Minibinder substitutions against a Nitrospirota hemerythrin-like protein

An isoleucine set between two histidines marks this site on a hemerythrin-like domain-containing protein from Nitrospirota. The surrounding surface is mostly helical, with a glutamine-rich loop alongside, and the binder is an 80-residue minibinder. All structures and binding effects here are computed; none has been measured.

Target sequence: MSRCVYCKQRKGKRSCPALTGLICSQCCGEHRLTRISCPPDCDYLDTGSDYQQKRLGEQFAPVRRELYRQLSVAGGEKAAALFNLIEVVTFGYFHDRRDGQDAEVFAAIQALRRTLSPLHVPSAPMPVFAERLKKEYDTFVKQQPQQVSDAGSAPEILDRAVAILTEFSGQDFQSRRFLNGMIGYVKTFHPEIAEHLTKQHEAGRIVLPGQLTPPPQEPAHVHSPECRHHHH

Starting binder: MTLEEIIKQLKKISEKDSPFFPFGLESLLDKISNNPSDITDSDIKLLIFMIMFLDERSKEMKKLLVALLKIVVKEKEKKQ

Predicted complex (target, then binder):
């Protein structure tokens, strides 16, 4: 019965909190986040869409540039390299996951930070992504010890990164703004890196979250058995 | 371009613009040139860092580093 509050022609089908009324699907899709000031909690937003990732990636770029500048001042190129490792591991794990949240990444960075303290105390079991990040960090440190910040200085570098990234993420605990921004940044400004990291994840596709299996040794048959791998 | 040509040009640019190049570039180029079979996943991650650290600062150097990345990844896959 009610007509779309935007076009006044088609039936309204969606409750639009920004316009206080029913909007049709076409107007919502066409004008969301452009001519309509959509609140972040609107049920019809797709924060994982390619459009949103590109837009948020462009917003993240200057924040990332400033973060790299601050880390370089505080700890040189090794500090920047530590953050880049976090970006690469985060992209590989989350680029195809729509249910991941920024808080998972921040918790993983803080868990890594705690393992580097000289006063490390036993803590709760690490979440899956935090465990993944720790493993990737340990591997990189073993293979490239001269390229990674000293463990004694790494906690401050991680604290600086979390503070800036949390500010970009916003106050919503369930935000994906950082994840979508960082993933969108890599896809938009470093498409060759995005392609490489995506290809690595696809090559390990038979390894799924939450399941322990040996590494794939028989490449001939294609299954999607549930497996646990470093990427999960 | 060949691997040797890419490495030669990267070293030439690095000598000219050394204050702006990432730590360890020449060492990584020497490893790739002399012992490409010893390249690890962490070496590739370091190369990715150099590309993403440059960001938009040098299109010429980024283009060469991306070309280098493609060759090194392809050669590593052949030997597995």
């Amino acid at each position: 019965m009610s007509r779309c509050v935007y076009c006044k022609q088609r039936k309204g089908k969606r409750s639009c909190p920004a316009l206080t009324g029913l909007i049709c699907s076409q107007c919502c899709g066409e004008h969301r986040l452009t001519r309509i000031s959509c609140p972040p909690d609107c049920d019809y937003l797709d924060t994982g869409s390619d459009y949103q990732q590109k837009r948020l990636g462009e917003q993240f770029a200057p924040v990332r540039r400033e973060l790299y500048r601050q880390l370089s001042v505080a700890g040189g190129e090794k500090a920047a390299a530590l953050f880049n490792l976090i970006e690469v591991v985060t992209f590989g794990y989350f680029h195809d996951r729509r249910d991941g949240q920024d808080a998972e990444v921040f918790a993983a960075i803080q868990a890594l930070r705690r393992t580097l303290s000289p006063l490390h105390v036993p803590s709760a079991p690490m979440p899956v992504f935090a465990e993944r990040l720790k493993k990737e960090y340990d591997t990189f440190v073993k293979q490239q010890p001269q390229q990674v910040s000293d463990a004694g200085s790494a906690p401050e570098i991680l604290d600086r990164a979390v503070a800036i990234l949390t500010e970009f993420s916003g106050q919503d605990f369930q935000s994906r703004r950082f994840l979508n921004g960082m993933i969108g940044y890599v896809k938009t400004f470093h498409p060759e890196i995005a392609e490489h990291l995506t290809k690595q994840h696809e090559a390990g596709r038979i390894v799924l979250p939450g399941q322990l299996t040996p590494p794939p040794q028989e490449p001939a048959h294609v299954h999607s058995p549930e497996c646990r791998h470093h990427h999960h | 371009m060949t691997l040797e040509e890419i490495i030669k040009q990267l070293k030439k640019i690095s000598e000219k613009d050394s204050p702006f190049f990432p730590f360890g570039l020449e060492s990584l180029l020497d490893k790739i040139s002399n012992n490409p079979s010893d390249i690890t996943d962490s070496d590739i991650k370091l190369l990715i860092f150099m590309i993403m650290f440059l960001d938009e600062r040098s299109k010429e150097m980024k283009k060469l580093l991306v070309a280098l990345l493609k060759i090194v990844v392809k050669e590593k896959e052949k030997k597995q």

The binder starts with its third helix across the site and its fourth against the target's Glu192 and His196. Each candidate is made from, and compared with, the best design so far, called the parent. Substitutions always refer to the binder.

Predicted affinity class for p.Leu46Tyr with p.Phe53Trp: essentially unaltered. Both sit on the third helix. Tyr46 keeps the leucine's contact with target Gln147 and adds a hydrogen bond to Glu77. Trp53 lies against target Tyr68, Glu77 and Ala80, as phenylalanine does, and hydrogen-bonds to Ser72. Larger aromatics appear to fit here without clear benefit, and the parent stays.

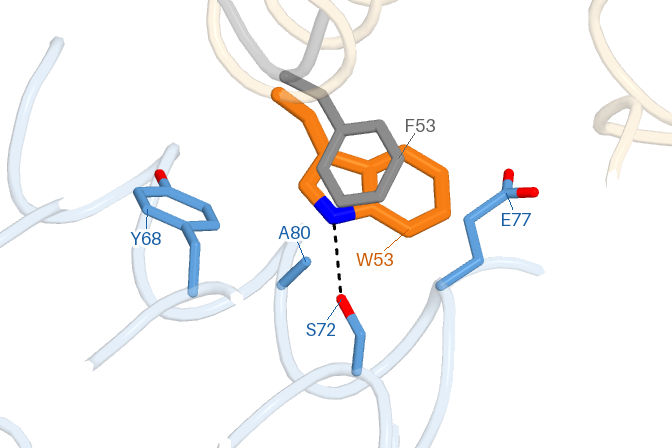
Binder p.Phe53Trp beside target Tyr68, Ser72, Glu77 and Ala80, with the old side chain gray, the new one orange and target residues blue. The close-ups each come from a single predicted structure, whose polar contacts are dashed; the discussion ignores those that don't recur across predictions.

Note on p.Leu46Asn with p.Ile48Arg: predicted binding goes down sharply. The candidate cannot be placed reliably, so its contacts are unknown. In the parent, Leu46 meets target Gln147 and Ile48 meets Ile193. Putting a charge against that hydrophobic isoleucine is a plausible cost, although the asparagine may contribute. Neither is kept.

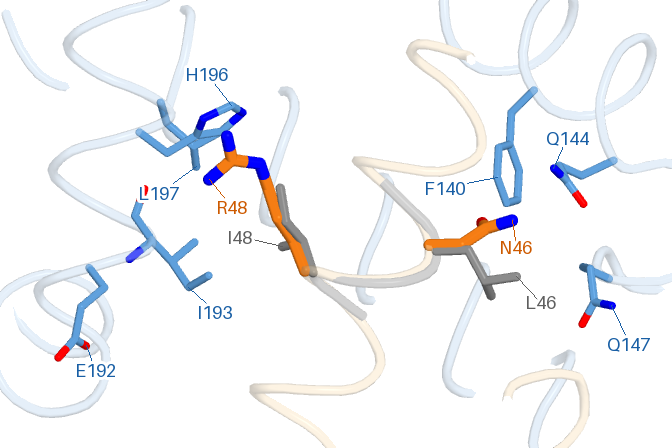
Binder p.Ile48Arg and p.Leu46Asn laid onto the parent's pose, near target Gln147, Ile193 and His196.

As far as predicted binding goes, p.Phe21Thr with p.Arg57Asp is beneficial. Neither loop position has a lasting target contact in the parent, and afterwards Thr21 only grazes target Glu77 while Asp57 still has none. Some contacts elsewhere disappear, including the salt bridge from binder Asp55 to target Arg65. The contacts do not explain the gain. This candidate becomes the parent.

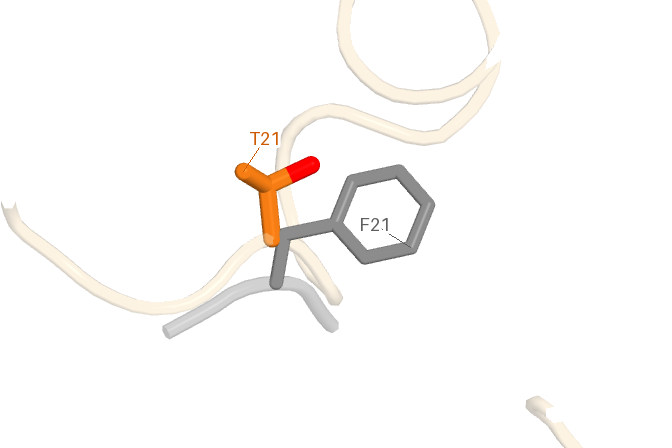
Binder p.Phe21Thr, with no target residue close enough to be drawn.

Computed binding strength for the p.Pro22His and p.Ile44Tyr variant seems level with the parent. On the third helix, Tyr44 rests against target His196, which isoleucine only brushes, while loop residue 22 gives up a faint contact with target Glu77. Binder Phe23 gains side-chain contacts but loses its backbone hydrogen bond to Glu77, and binder Val73 leaves His196. Gains and losses may cancel, and the parent stands.

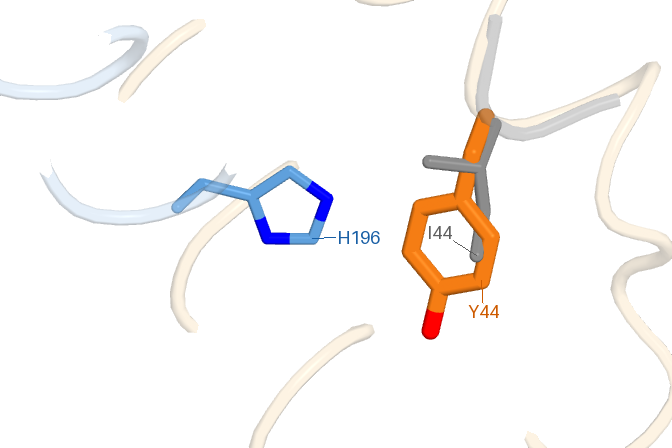
Binder p.Ile44Tyr beside target His196.

Predicted affinity class for p.Phe49Trp with p.Lys62Met: severely compromised. Phe49, on the third helix, fits against target Glu77, Ala80, Ala81 and Asn84. Tryptophan loses Ala80, and binder Lys45 loses target Leu85. Residue 62, on the fourth helix, only skims target His190 in either form. The larger ring may suit the alanine-lined surface poorly, though its effect is not isolated. Both are dropped.

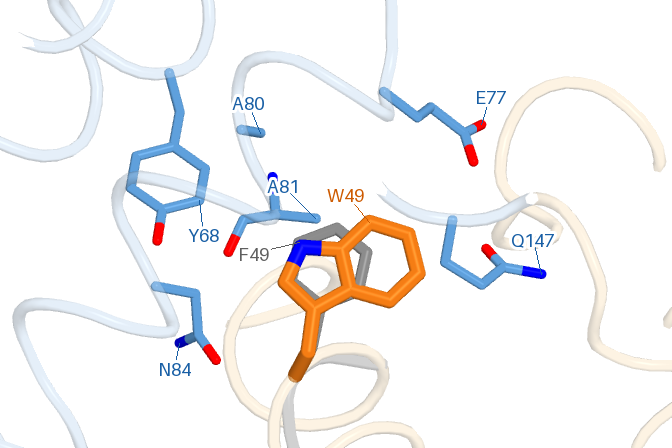
Binder p.Phe49Trp among target Glu77, Ala80, Ala81 and Asn84.

Note on p.Ile48Asn with p.Ile51Met: expected binding falls steeply. No dependable complex emerges. The parent's two isoleucines, a helical turn apart, both lie on target Ile193. Asparagine is shorter and polar and methionine more flexible, so together they probably weaken this hydrophobic cluster. The parent is retained.

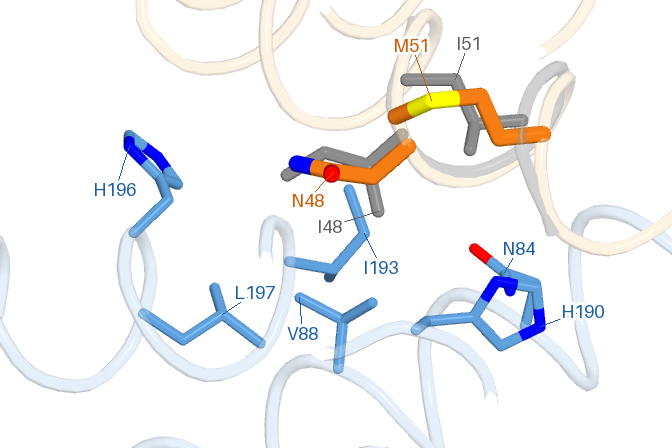
Binder p.Ile48Asn and p.Ile51Met laid onto the parent's pose, near target Val88, His190, Ile193 and Leu197.

For predicted binding, the combination of p.Asp43Leu, p.Ile51Met and p.Met52Asp is strongly detrimental. Its placement is too uncertain to read. In the parent's third helix, Asp43 hydrogen-bonds to target Gln144, Ile51 meets Ile193, and Met52 covers His190 and Ile193, with a backbone hydrogen bond to Arg64. A carboxylate in the methionine's place could be costly to bury, but any of the three may contribute. None is carried forward.

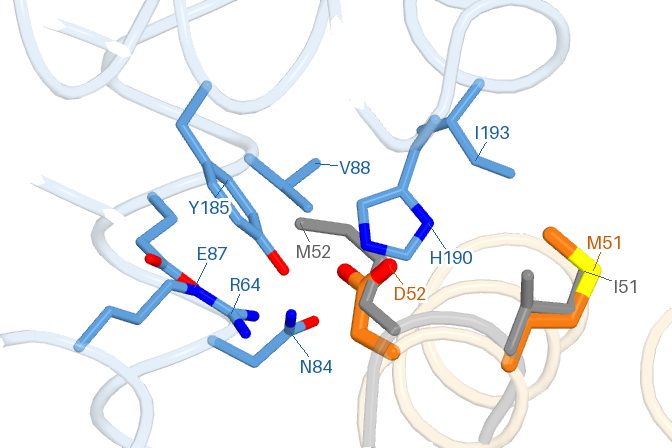
Binder p.Met52Asp and p.Ile51Met laid onto the parent's pose, near target Arg64, Glu87, His190 and Ile193.

Modelled binding strength for the p.Lys45Arg, p.Phe49Met and p.Val66Ser variant seems lower than for the parent. On the third helix, Arg45 preserves the salt bridge to target Glu136 but trades Leu85 and Phe140 for Val88. Met49 reaches Leu85 and Phe140 instead, leaving Glu77 and Ala80. On the fourth helix, Ser66 replaces a nonpolar contact with target Glu192 by a hydrogen bond. The rearrangement apparently fails to make up for the original fit, and the parent stays.

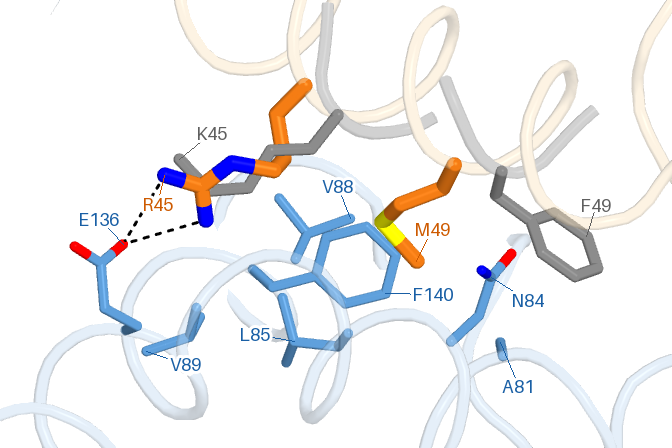
Binder p.Phe49Met and p.Lys45Arg near target Asn84, Leu85, Val88, Glu136 and Phe140.

Predicted affinity class for p.Ser42Tyr with p.Ile48Trp: compromised. Both third-helix residues touch more of the target. Tyr42 spreads over Phe140, Gln143, Gln144 and Pro145 but lacks the serine's hydrogen bond to Gln143. Trp48 extends beyond Ile193 to Val88, His196, Leu197 and Gln200, hydrogen-bonding to His196. However, binder Asp43 loses Gln144 and binder Leu46 loses Gln147, suggesting that the bulk shifts the helix against the glutamine loop. The pair is not kept.

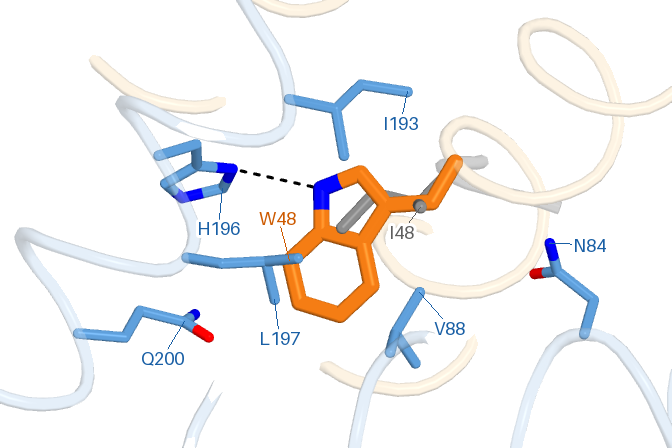
Binder p.Ile48Trp among target Val88, Ile193, His196, Leu197 and Gln200.

Note on p.Asp43Phe, p.Phe53Tyr and p.Leu69Met together: predicted binding stays put. Phe43 gives up the hydrogen bond to target Gln144 and hardly reaches it. Tyr53 keeps the ring's contacts and, like tryptophan earlier, bonds to target Ser72 with no net gain for the candidate. On the fourth helix, Met69 settles against target Glu192 and Ile193, where leucine only grazes the latter. These effects may be small or offsetting. The parent is unchanged.

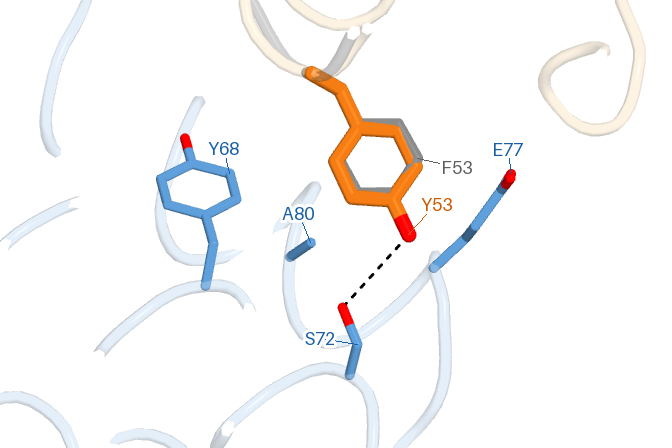
Binder p.Phe53Tyr beside target Tyr68, Ser72, Glu77 and Ala80.

As far as computed binding goes, p.Phe20Glu with p.Leu69Phe and p.Lys76Tyr is beneficial. Phe69 spans target Glu192, Ile193 and His196, far beyond the leucine's light touch. Loop residue 20 has no lasting contact either way, and Tyr76 on the fourth helix newly brushes target Gln200. Binder Lys45 gains target Val88, and binder Asp41 bonds to Gln200 while nearing the like-charged Glu136. The ring at 69 is the likeliest contributor, though it is not tested alone. All three pass into the new parent.

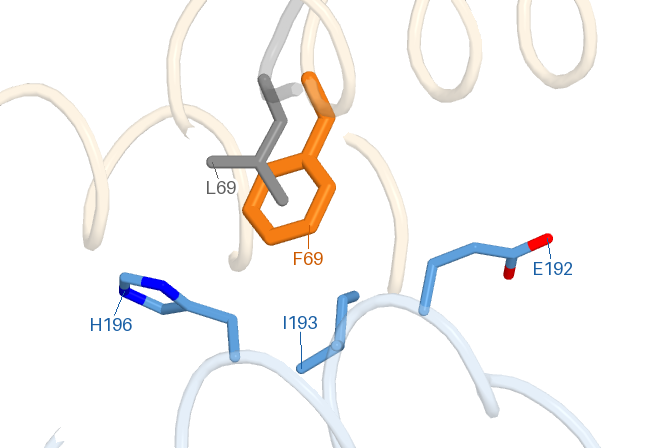
Binder p.Leu69Phe beside target Glu192, Ile193 and His196.

Predicted binding strength for the p.Phe23Trp, p.Thr40Ala and p.Ile51Phe variant seems much lower than for the parent. Trp23, in a loop, keeps the backbone hydrogen bond to target Glu77 and leans on that residue instead of Gln146 and Gln147. Ala40, also in a loop, lacks the threonine's hydrogen bond to target Gln143. Phe51 still meets target Ile193. A looser hold on the glutamines may be responsible, although the ring at 51 could also fit poorly. The candidate is set aside.

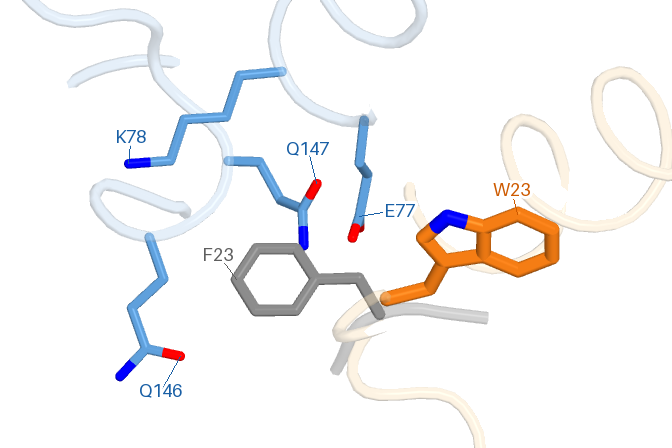
Binder p.Phe23Trp near target Glu77, Lys78, Gln146 and Gln147.

Predicted affinity class for p.Phe49Gln with p.Phe69Ser: heavily compromised. Gln49 holds target Ala81 and Asn84 but loses Glu77 and Ala80, and Ser69 keeps none of the ring's contacts with Glu192, Ile193 and His196. Binder Phe23 also leaves target Gln146 and Gln147, and binder Lys45 leaves Leu85. These smaller polar side chains probably leave both patches poorly covered. The parent stands.

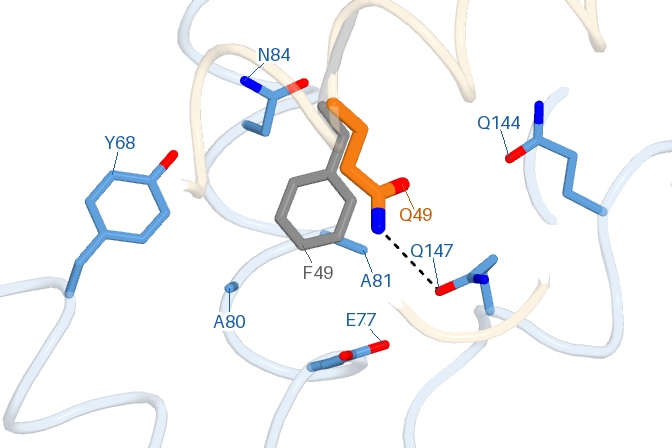
Binder p.Phe49Gln among target Glu77, Ala80, Ala81 and Asn84.

Note on p.Asp43Ser with p.Leu46Gln: modelled binding stays about the same. Ser43 drops the hydrogen bond to target Gln144, while Gln46 keeps the leucine's contact with Gln144 but not Gln147. Binder Ser42 loses its bond to target Gln143, and binder Asp41 is no longer close to Glu136. Either these glutamine contacts matter little or reduced repulsion offsets their loss. The parent is kept.

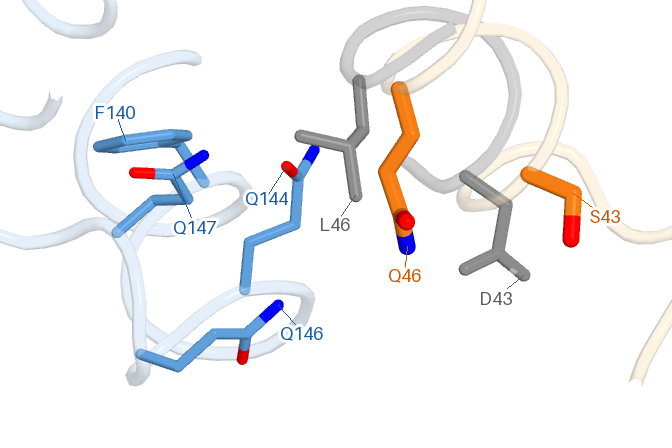
Binder p.Leu46Gln and p.Asp43Ser near target Phe140, Gln144, Gln146 and Gln147.

For expected binding, p.Met52Tyr with p.Val66Tyr and p.Phe69Pro is highly detrimental. No trustworthy arrangement is found. In the parent, these positions together cover target His190, Glu192, Ile193 and His196. Proline removes the ring at 69 and may distort the fourth helix, while the tyrosines may crowd the site. None is adopted.

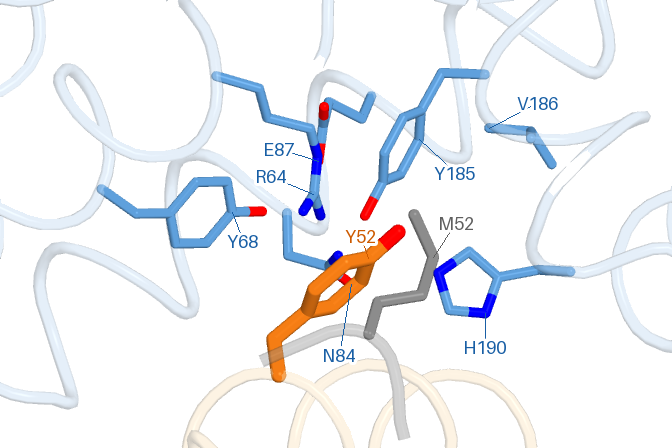
Binder p.Met52Tyr laid onto the parent's pose, near target Arg64, Tyr68, Glu87 and His190.

The best design overall carries p.Phe20Glu, p.Phe21Thr, p.Arg57Asp, p.Leu69Phe and p.Lys76Tyr. It is predicted to bind far better than the starting design, and its interface is modelled with confidence.

Final binder: MTLEEIIKQLKKISEKDSPETPFGLESLLDKISNNPSDITDSDIKLLIFMIMFLDEDSKEMKKLLVALFKIVVKEYEKKQ

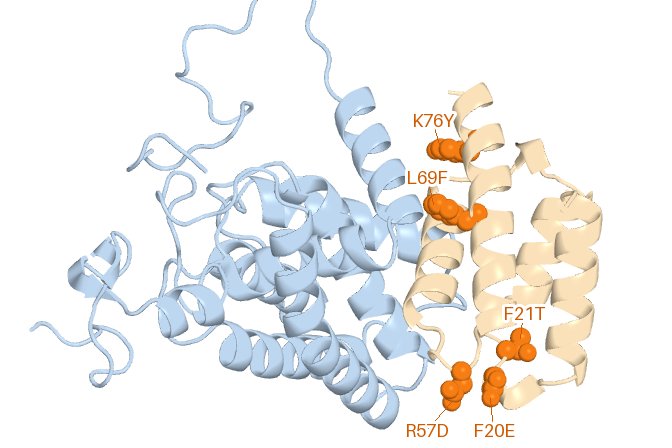
The whole final complex, with the target pale blue, the binder pale orange and side chains that differ from the start as orange spheres.

The predictions favor hydrophobic cover around target Ile193 from binder Ile48, Ile51, Met52 and Phe69, whose ring also reaches Glu192 and His196. They favor phenylalanine at binder position 49, since tryptophan, methionine and glutamine all lose target Ala80 and occur in poorer candidates. Binder Lys45 supplies a positive charge for target Glu136 and a nonpolar stem for Leu85, Val88 and Phe140. Binder Phe23 and the hydroxyl of Thr40 are worth retaining beside the target's glutamines.

Binder position 53 accepts phenylalanine, tyrosine or tryptophan, 43 accepts serine or phenylalanine, and 46 accepts tyrosine or glutamine, all without predicted gain. Because substitutions always come in groups, these preferences are inferences. The predictions argue against polar or charged residues in the cluster on Ile193, larger rings at 48, 49, 51 or 52, and proline at 69, and they give no reason to add bulk merely to touch more of the target.